Engineer: How does a nanobody grip a surface where positive charges, an acid and greasy patches lie side by side? That is the problem at this site on a bacterial FHA domain-containing protein.

The target is: MAICQCAVCSRYYDDTRFAVCPYCNAQGNAMADEMKTEAYGDAVRSEEKTIGLYFQEQDFDPVTGWLVCVSGTVRGRSFELHMNRNFIGRDRMMDIAITDDPRLCRQKHLSVTYDRRSDHFYIKNENGSVFVNNSPVQKAMELKENDTIRFGSGCYVFVPYCKQERGWQADENR

The starting nanobody is: QVQLQESGGGLVQPGGSLRLSCAASGTDKYLIELGWYRQAPGKERELVASILGEEFTDYAESVEGRFTISRDNVKNTLYLQMNSLKPEDTAMYYCRDENSDSWGQGTQVTVSS

The predicted pose of the binder on its target:
């Protein structure tokens, strides 16, 4: 059972039983604006728009940190966090797709965002429940090194690569 | 305690533009997530736009492409640029600090010919 909040009507439902929100049928109308493109331009195609070769795709997308699963279905696996917003869910189209966790929402269970301007990581519960250090996440909060995060069926430890003394912006002087 | 004060509302013709401002005071903490909400008469208050950190924005479908949320951390001010205004955008607009659950008093936007 994966209890998830509909992004449109805000009602809760079991997304292992229903392919779309049973109250409004709008869940999974995948919103392009939830991709990792709010800080970058979109790389999009119209069918006769052959200008896709002129869109700058971000070639430099370094790892900024990791979530290391320490218990649950995917214990022992690690997941890379890249710059900007990282959406996590069991759908293969998520930035971090954990397809074998039956308690994870298909789309956008949570997000972890590295904001290079503030040099901080933020965690936000999107459609699913998230706990940090045993406290429920109800609003966006700063994620700190070694925080313990529970979502879906798993428990994860946050490990930053980017931190005050190390980071891609701090390395520009080389 | 976070204190929020909106300004910039007014009467505008359809197709016009307005820029709302929300000045934040009463704290020296970085405000992680800020949002603009609106409430039309007889309707529930709804999220219009939000910003997480410096540049991670979300918009209601009804305003996407027309409205732009931004922030200025030197002035500690949140903005909403509203272009191509429509009569259905008529509402009281509020800013909110999501983490402290603090609201401003609101600024009225009226779009009518």
């Amino acid at each position: 059972m994966a209890i998830c909040q509909c992004a449109v009507c805000s009602r809760y439902y079991d997304d292992t039983r229903f392919a779309v929100c049973p109250y409004c049928n709008a869940q999974g109308n995948a919103m392009a604006d939830e991709m990792k493109t709010e800080a970058y331009g979109d790389a999009v195609r119209s069918e006769e728009k052959t200008i896709g070769l002129y869109f700058q795709e971000q070639d430099f997308d370094p790892v900024t940190g990791w979530l290391v699963c320490v218990s649950g279905t995917v214990r022992g696996r690690s997941f890379e966090l890249h710059m900007n917003r990282n959406f996590i869910g069991r759908d293969r189209m998520m930035d971090i797709a954990i397809t074998d966790d039956p308690r994870l929402c298909r789309q956008k269970h949570l997000s972890v965002t590295y904001d290079r301007r503030s040099d901080h990581f933020y965690i936000k519960n999107e459609n699913g429940s998230v706990f940090v250090n045993n406290s429920p996440v109800q609003k966006a909060m700063e994620l700190k090194e070694n925080d313990t995060i529970r979502f879906g069926s798993g428990c994860y430890v946050f490990v930053p690569y980017c931190k005050q003394e190390r980071g891609w912006q701090a390395d520009e002087n080389r | 305690q976070v204190q929020l004060q909106e300004s910039g509302g007014g009467l505008v013709q359809p197709g016009g533009s307005l820029r709302l401002s929300c000045a934040a005071s009463g704290t020296d903490k970085y405000l992680i997530e800020l949002g603009w909400y609106r409430q039309a008469p007889g309707k529930e208050r709804e999220l219009v736009a939000s910003i997480l950190g410096e540049e991670f924005t979300d918009y209601a479908e009804s305003v996407e492409g027309r409205f732009t949320i931004s922030r200025d951390n030197v002035k500690n001010t949140l903005y909403l640029q509203m272009n191509s205004l429509k009569p259905e955008d008529t509402a009281m607009y509020y800013c909110r600090d999501e983490n402290s659950d603090s609201w401003g008093q609101g600024t009225q936007v009226t779009v009518s010919s």

Analyst: All structures and binding outcomes here are predictions, with no measured affinities behind them. Numbering is sequential along each chain, not an antibody scheme. The target's strands present R85, T113, D115, Y122 and K124, while its loops supply N84, R117, K139, A140 and M141. Each round is compared with the incumbent, the best design so far.

Engineer: What does the replacement F56K, in the binder's CDR2, do?

Analyst: It ranks better and becomes the incumbent. Phenylalanine lay against target N84, T113 and D115; in a shifted pose, lysine meets T113 and R85, despite sharing the latter's charge. Binder E55 gains a backbone hydrogen bond to target D115. Perhaps this polar patch suits an aromatic ring poorly.

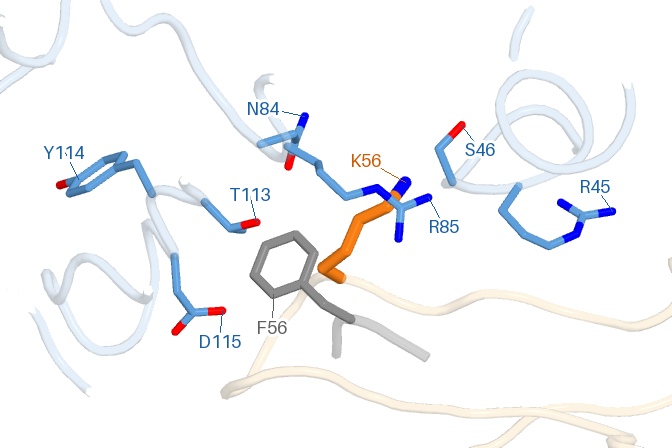
F56K near target N84, R85, T113 and D115, with the old side chain gray, the new one orange and target residues blue. Throughout, dashed lines are the polar contacts of just the one model drawn; the text follows the consensus of the predictions, so the two can differ.

Engineer: And E54D/N99D, in CDR2 and CDR3?

Analyst: That ranks far worse, with no reliable pose. Binder E54 had a backbone hydrogen bond to target D115 and touched R117, while binder N99 hydrogen-bonded to target A140's backbone. Either replacement could be responsible.

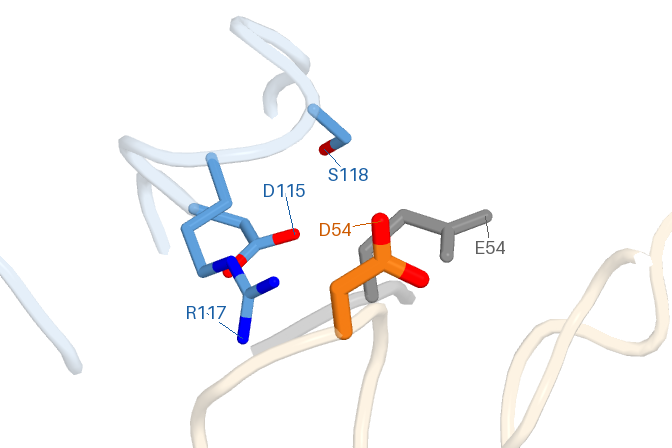
E54D beside target D115, R117 and S118.

Engineer: What about D58K, in CDR2?

Analyst: It too ranks far worse, and its placement is uncertain. Binder D58 formed a salt bridge with target R85. Reversing that charge plausibly hurts in this design, which already has K56 near the same arginine.

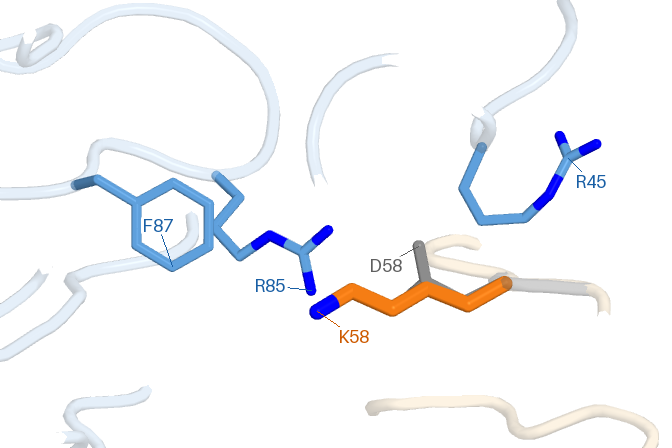
D58K, laid onto the earlier pose, near target R45, R85 and F87.

Engineer: How does E54D/E55V fare?

Analyst: The pair ranks better and is carried forward. The pose moves, and D54 retains the backbone bond to target D115, though their charges are close. Valine gives up E55's salt bridge to target R117 and hydrogen bonds to the R116 and R117 backbone, but still bonds to D115 through its own backbone. Removing E55's charge from beside D115 may outweigh those losses.

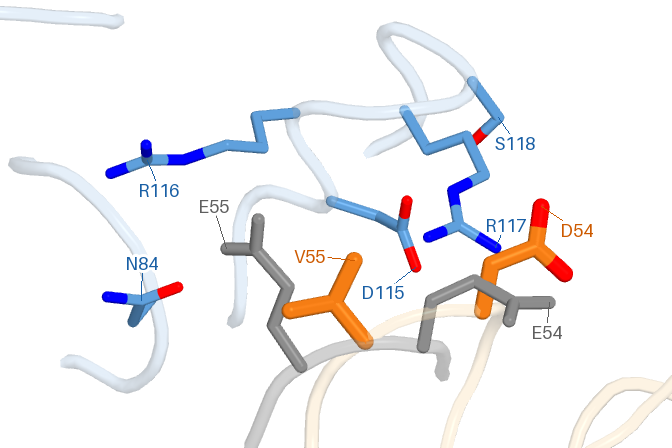
E54D/E55V beside target D115, R116 and R117.

Engineer: What happens with Y30L/V55H, in CDR1 and CDR2?

Analyst: The design ranks far worse and finds no dependable pose. Binder Y30 only grazed target Y122, whereas V55 sat against D115. Histidine may fit poorly there, but its effect can't be separated from leucine's.

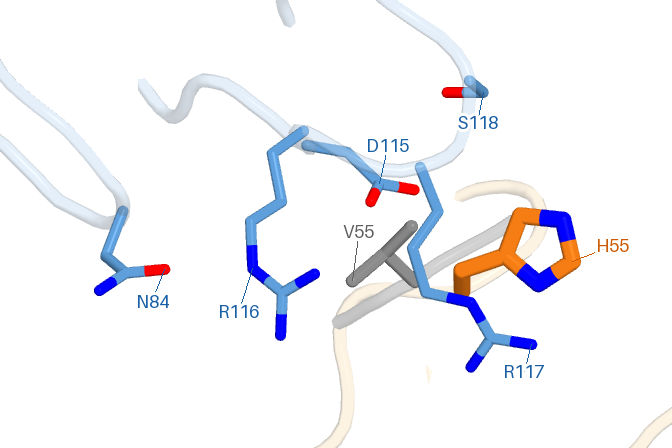
V55H near target D115, R116 and R117.

Engineer: And D54E/K56T?

Analyst: This ranks better, giving a new incumbent that carries E55V/F56T relative to the start. Threonine keeps the contacts with target R85 and T113 without lysine's positive charge. Restored E54 rests against target D115 and R117 without D54's close charge opposition. Either relief could help, even though the pose shifts and binder V55 loses its backbone bond.

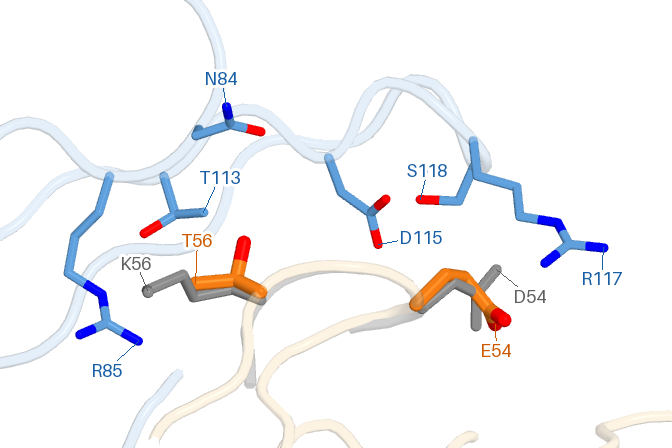
D54E/K56T with target R85, T113, D115 and R117.

Engineer: What comes of Y30H/I32S in CDR1?

Analyst: It ranks far worse. Histidine gains a hydrogen bond to target Y122, and binder V55 regains its backbone bond. But where isoleucine covered target Y122, A140 and M141, serine reaches only Y122, and binder E54 loses its packing against D115. Lost hydrophobic contact is a likely cause, though it isn't isolated.

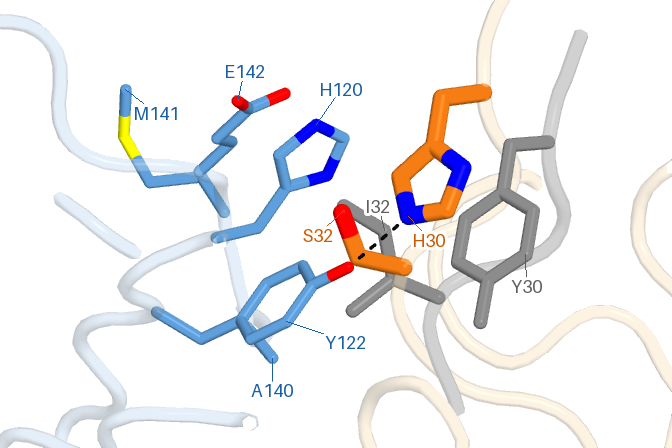
Y30H/I32S near target Y122, A140 and M141.

Engineer: How about L52F/D58K in CDR2?

Analyst: Together they rank worse. Leucine touched target T113 and Y122; phenylalanine also reaches R85, K124 and A140. In the altered pose, K58 lies against target Y40, the R85 salt bridge is gone, and binder T56 leaves T113. The ring's wider reach doesn't yield a better design here.

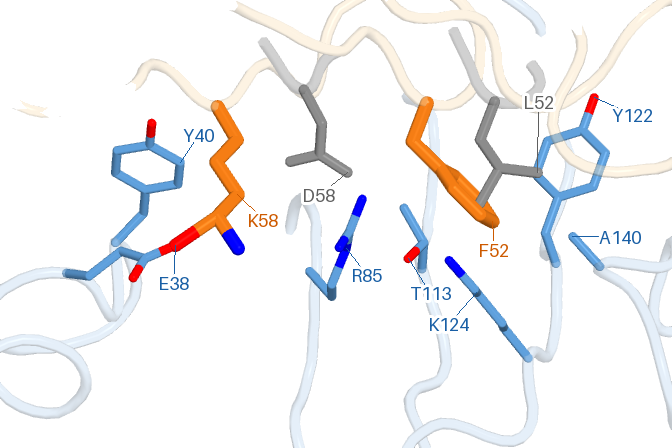
L52F/D58K with target Y40, R85, T113, Y122 and K124.

Engineer: And G53Y, in the same loop?

Analyst: Alone, it ranks far worse, leaving the pose unresolved. Glycine just brushed target D115 and Y122. A side chain may lack room there, or the loop may need glycine's backbone freedom.

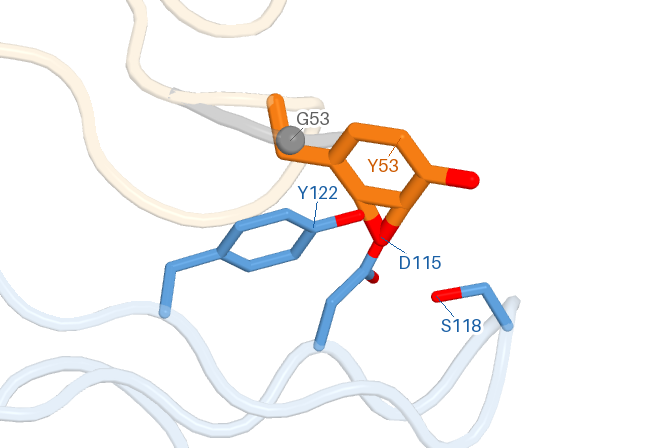
G53Y beside target D115, S118 and Y122.

Engineer: What does L52D/D58S give?

Analyst: A design that ranks far worse, without a trustworthy pose. It puts a charge where leucine met target T113 and Y122, and removes the acid paired with target R85. Both could be costly.

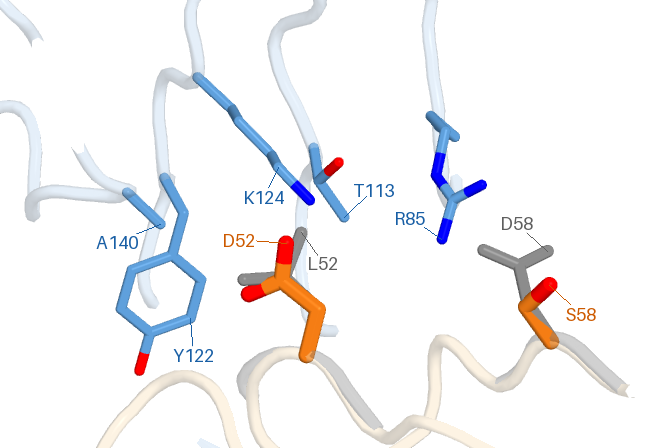
L52D/D58S, laid onto the earlier pose, near target R85, T113 and Y122.

Engineer: What about D101N in CDR3?

Analyst: It ranks about the same, so the incumbent stays. Aspartate's salt bridge to target K139 disappears, and asparagine makes no lasting contact. That bridge seems dispensable, perhaps because water competes for it.

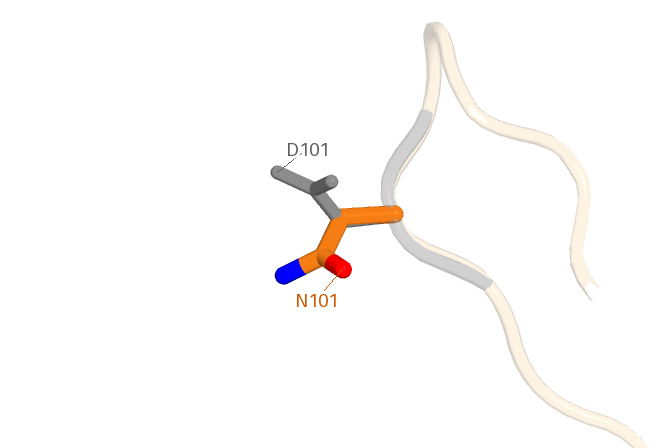
D101N, with the old binder laid onto the new pose and no target residue near enough to draw.

Engineer: And T56V/E98V, in CDR2 and CDR3?

Analyst: The ranking is essentially unchanged, and neither is kept. V56 adds target N84 and D115 to threonine's contacts, while binder V55 regains its backbone bond and touches target R116. Position 98 loses only a glancing contact with target K139. Threonine's hydroxyl appears unnecessary.

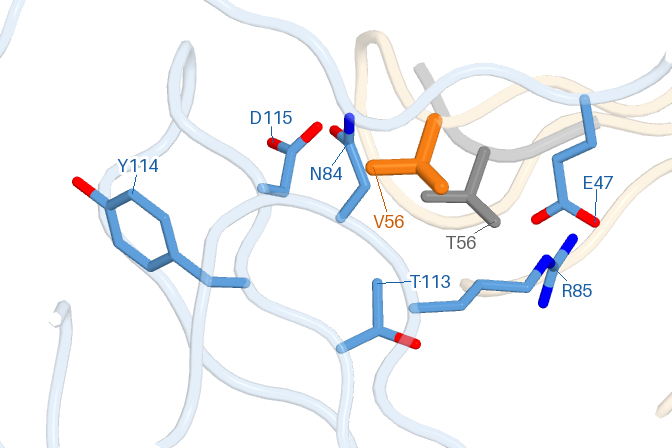
T56V with target N84, R85, T113 and D115.

Engineer: How does Y30F/D58K do?

Analyst: It ranks level with the incumbent, which remains. F30 skims target Y122 as tyrosine did. The pose shifts, and K58 trades the salt bridge for contact with target M31, near the positive R85 and K124. The contacts don't explain this tolerance, but the cost of D58K evidently depends on the rest of the binder.

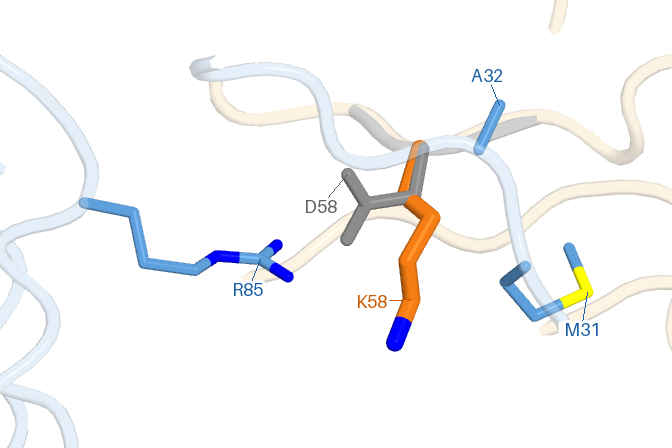
D58K near target M31, A32 and R85, with the old binder laid onto the new pose.

Engineer: What about G53F?

Analyst: This ranks far worse, and no convincing pose emerges. Like tyrosine, it puts a ring where glycine lightly met target D115 and Y122, so tyrosine's hydroxyl is unlikely to have been the trouble.

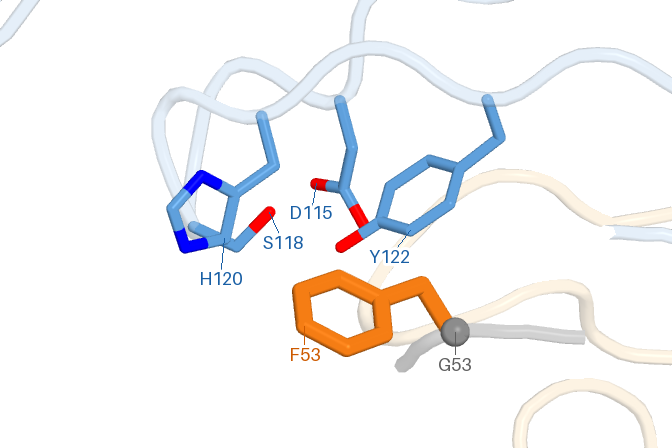
G53F near target D115, H120 and Y122.

Engineer: And G53I/D101N?

Analyst: Those rank far worse. Isoleucine settles against target D115 and Y122, but the pose moves. Binder E54 loses its backbone bond and packing with D115 while gaining an R117 salt bridge, and V55 swaps R117 for N84 and T113. N101 again loses the K139 bridge, which made little difference alone, so G53I is the likely cause.

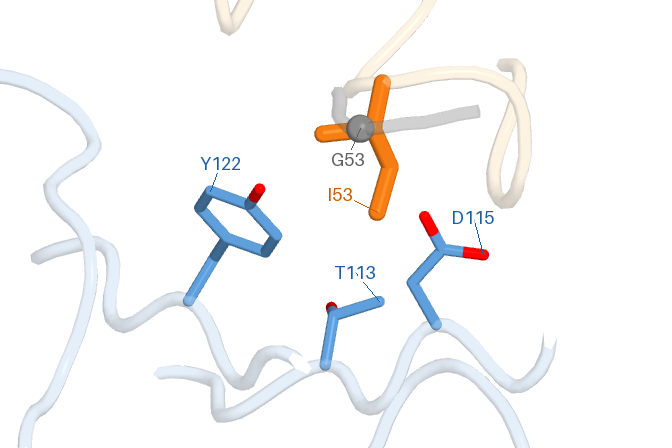
G53I beside target T113, D115 and Y122.

Engineer: What does T56Q/N99W do?

Analyst: It ranks worse. Glutamine hydrogen-bonds to target R85's backbone and binder V55 regains its backbone bond, but both Q56 and binder L52 lose target T113. Tryptophan still touches target K139 but lacks asparagine's bond to A140's backbone. Either set of losses might explain the decline.

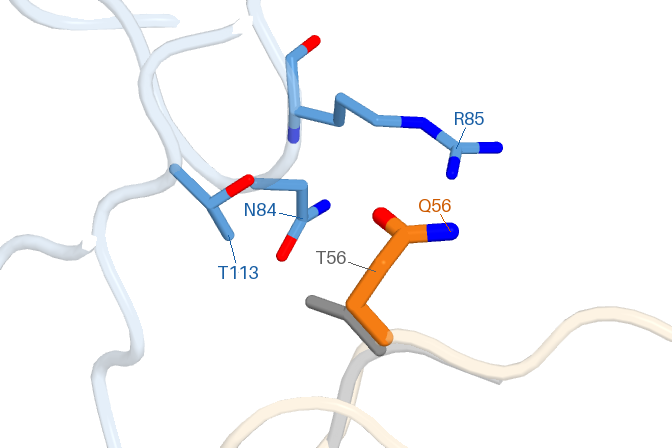
T56Q with target N84, R85 and T113.

Engineer: Which design comes out best overall?

Analyst: The one carrying E55V/F56T. It ranks far better than the start, with a confidently predicted interface.

Its sequence is: QVQLQESGGGLVQPGGSLRLSCAASGTDKYLIELGWYRQAPGKERELVASILGEVTTDYAESVEGRFTISRDNVKNTLYLQMNSLKPEDTAMYYCRDENSDSWGQGTQVTVSS

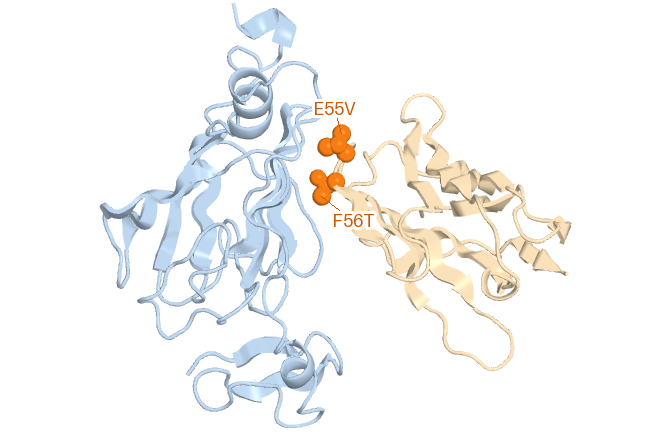
The final complex, with the target pale blue, the binder pale orange and side chains that differ from the start as orange spheres.

Engineer: So what does this target want from a binder?

Analyst: The predictions favor hydrophobic side chains at binder 32 and 52 around target Y122, with I32 also covering A140 and M141. They favor glycine at 53, followed by E54, whose backbone bonds to target D115. Compact, uncharged residues suit the next positions: valine at 55, and threonine or valine at 56 against target R85 and T113.

Binder N99 bonds to target A140's backbone and E33 pairs with target K124, though neither is tested alone. An acid at 58, facing target R85, is the safer choice, while D101's bridge looks optional. Above all, the predictions argue against bulk at 53, and more tentatively against polar replacements at 32 or 52 and crowding acids around target D115.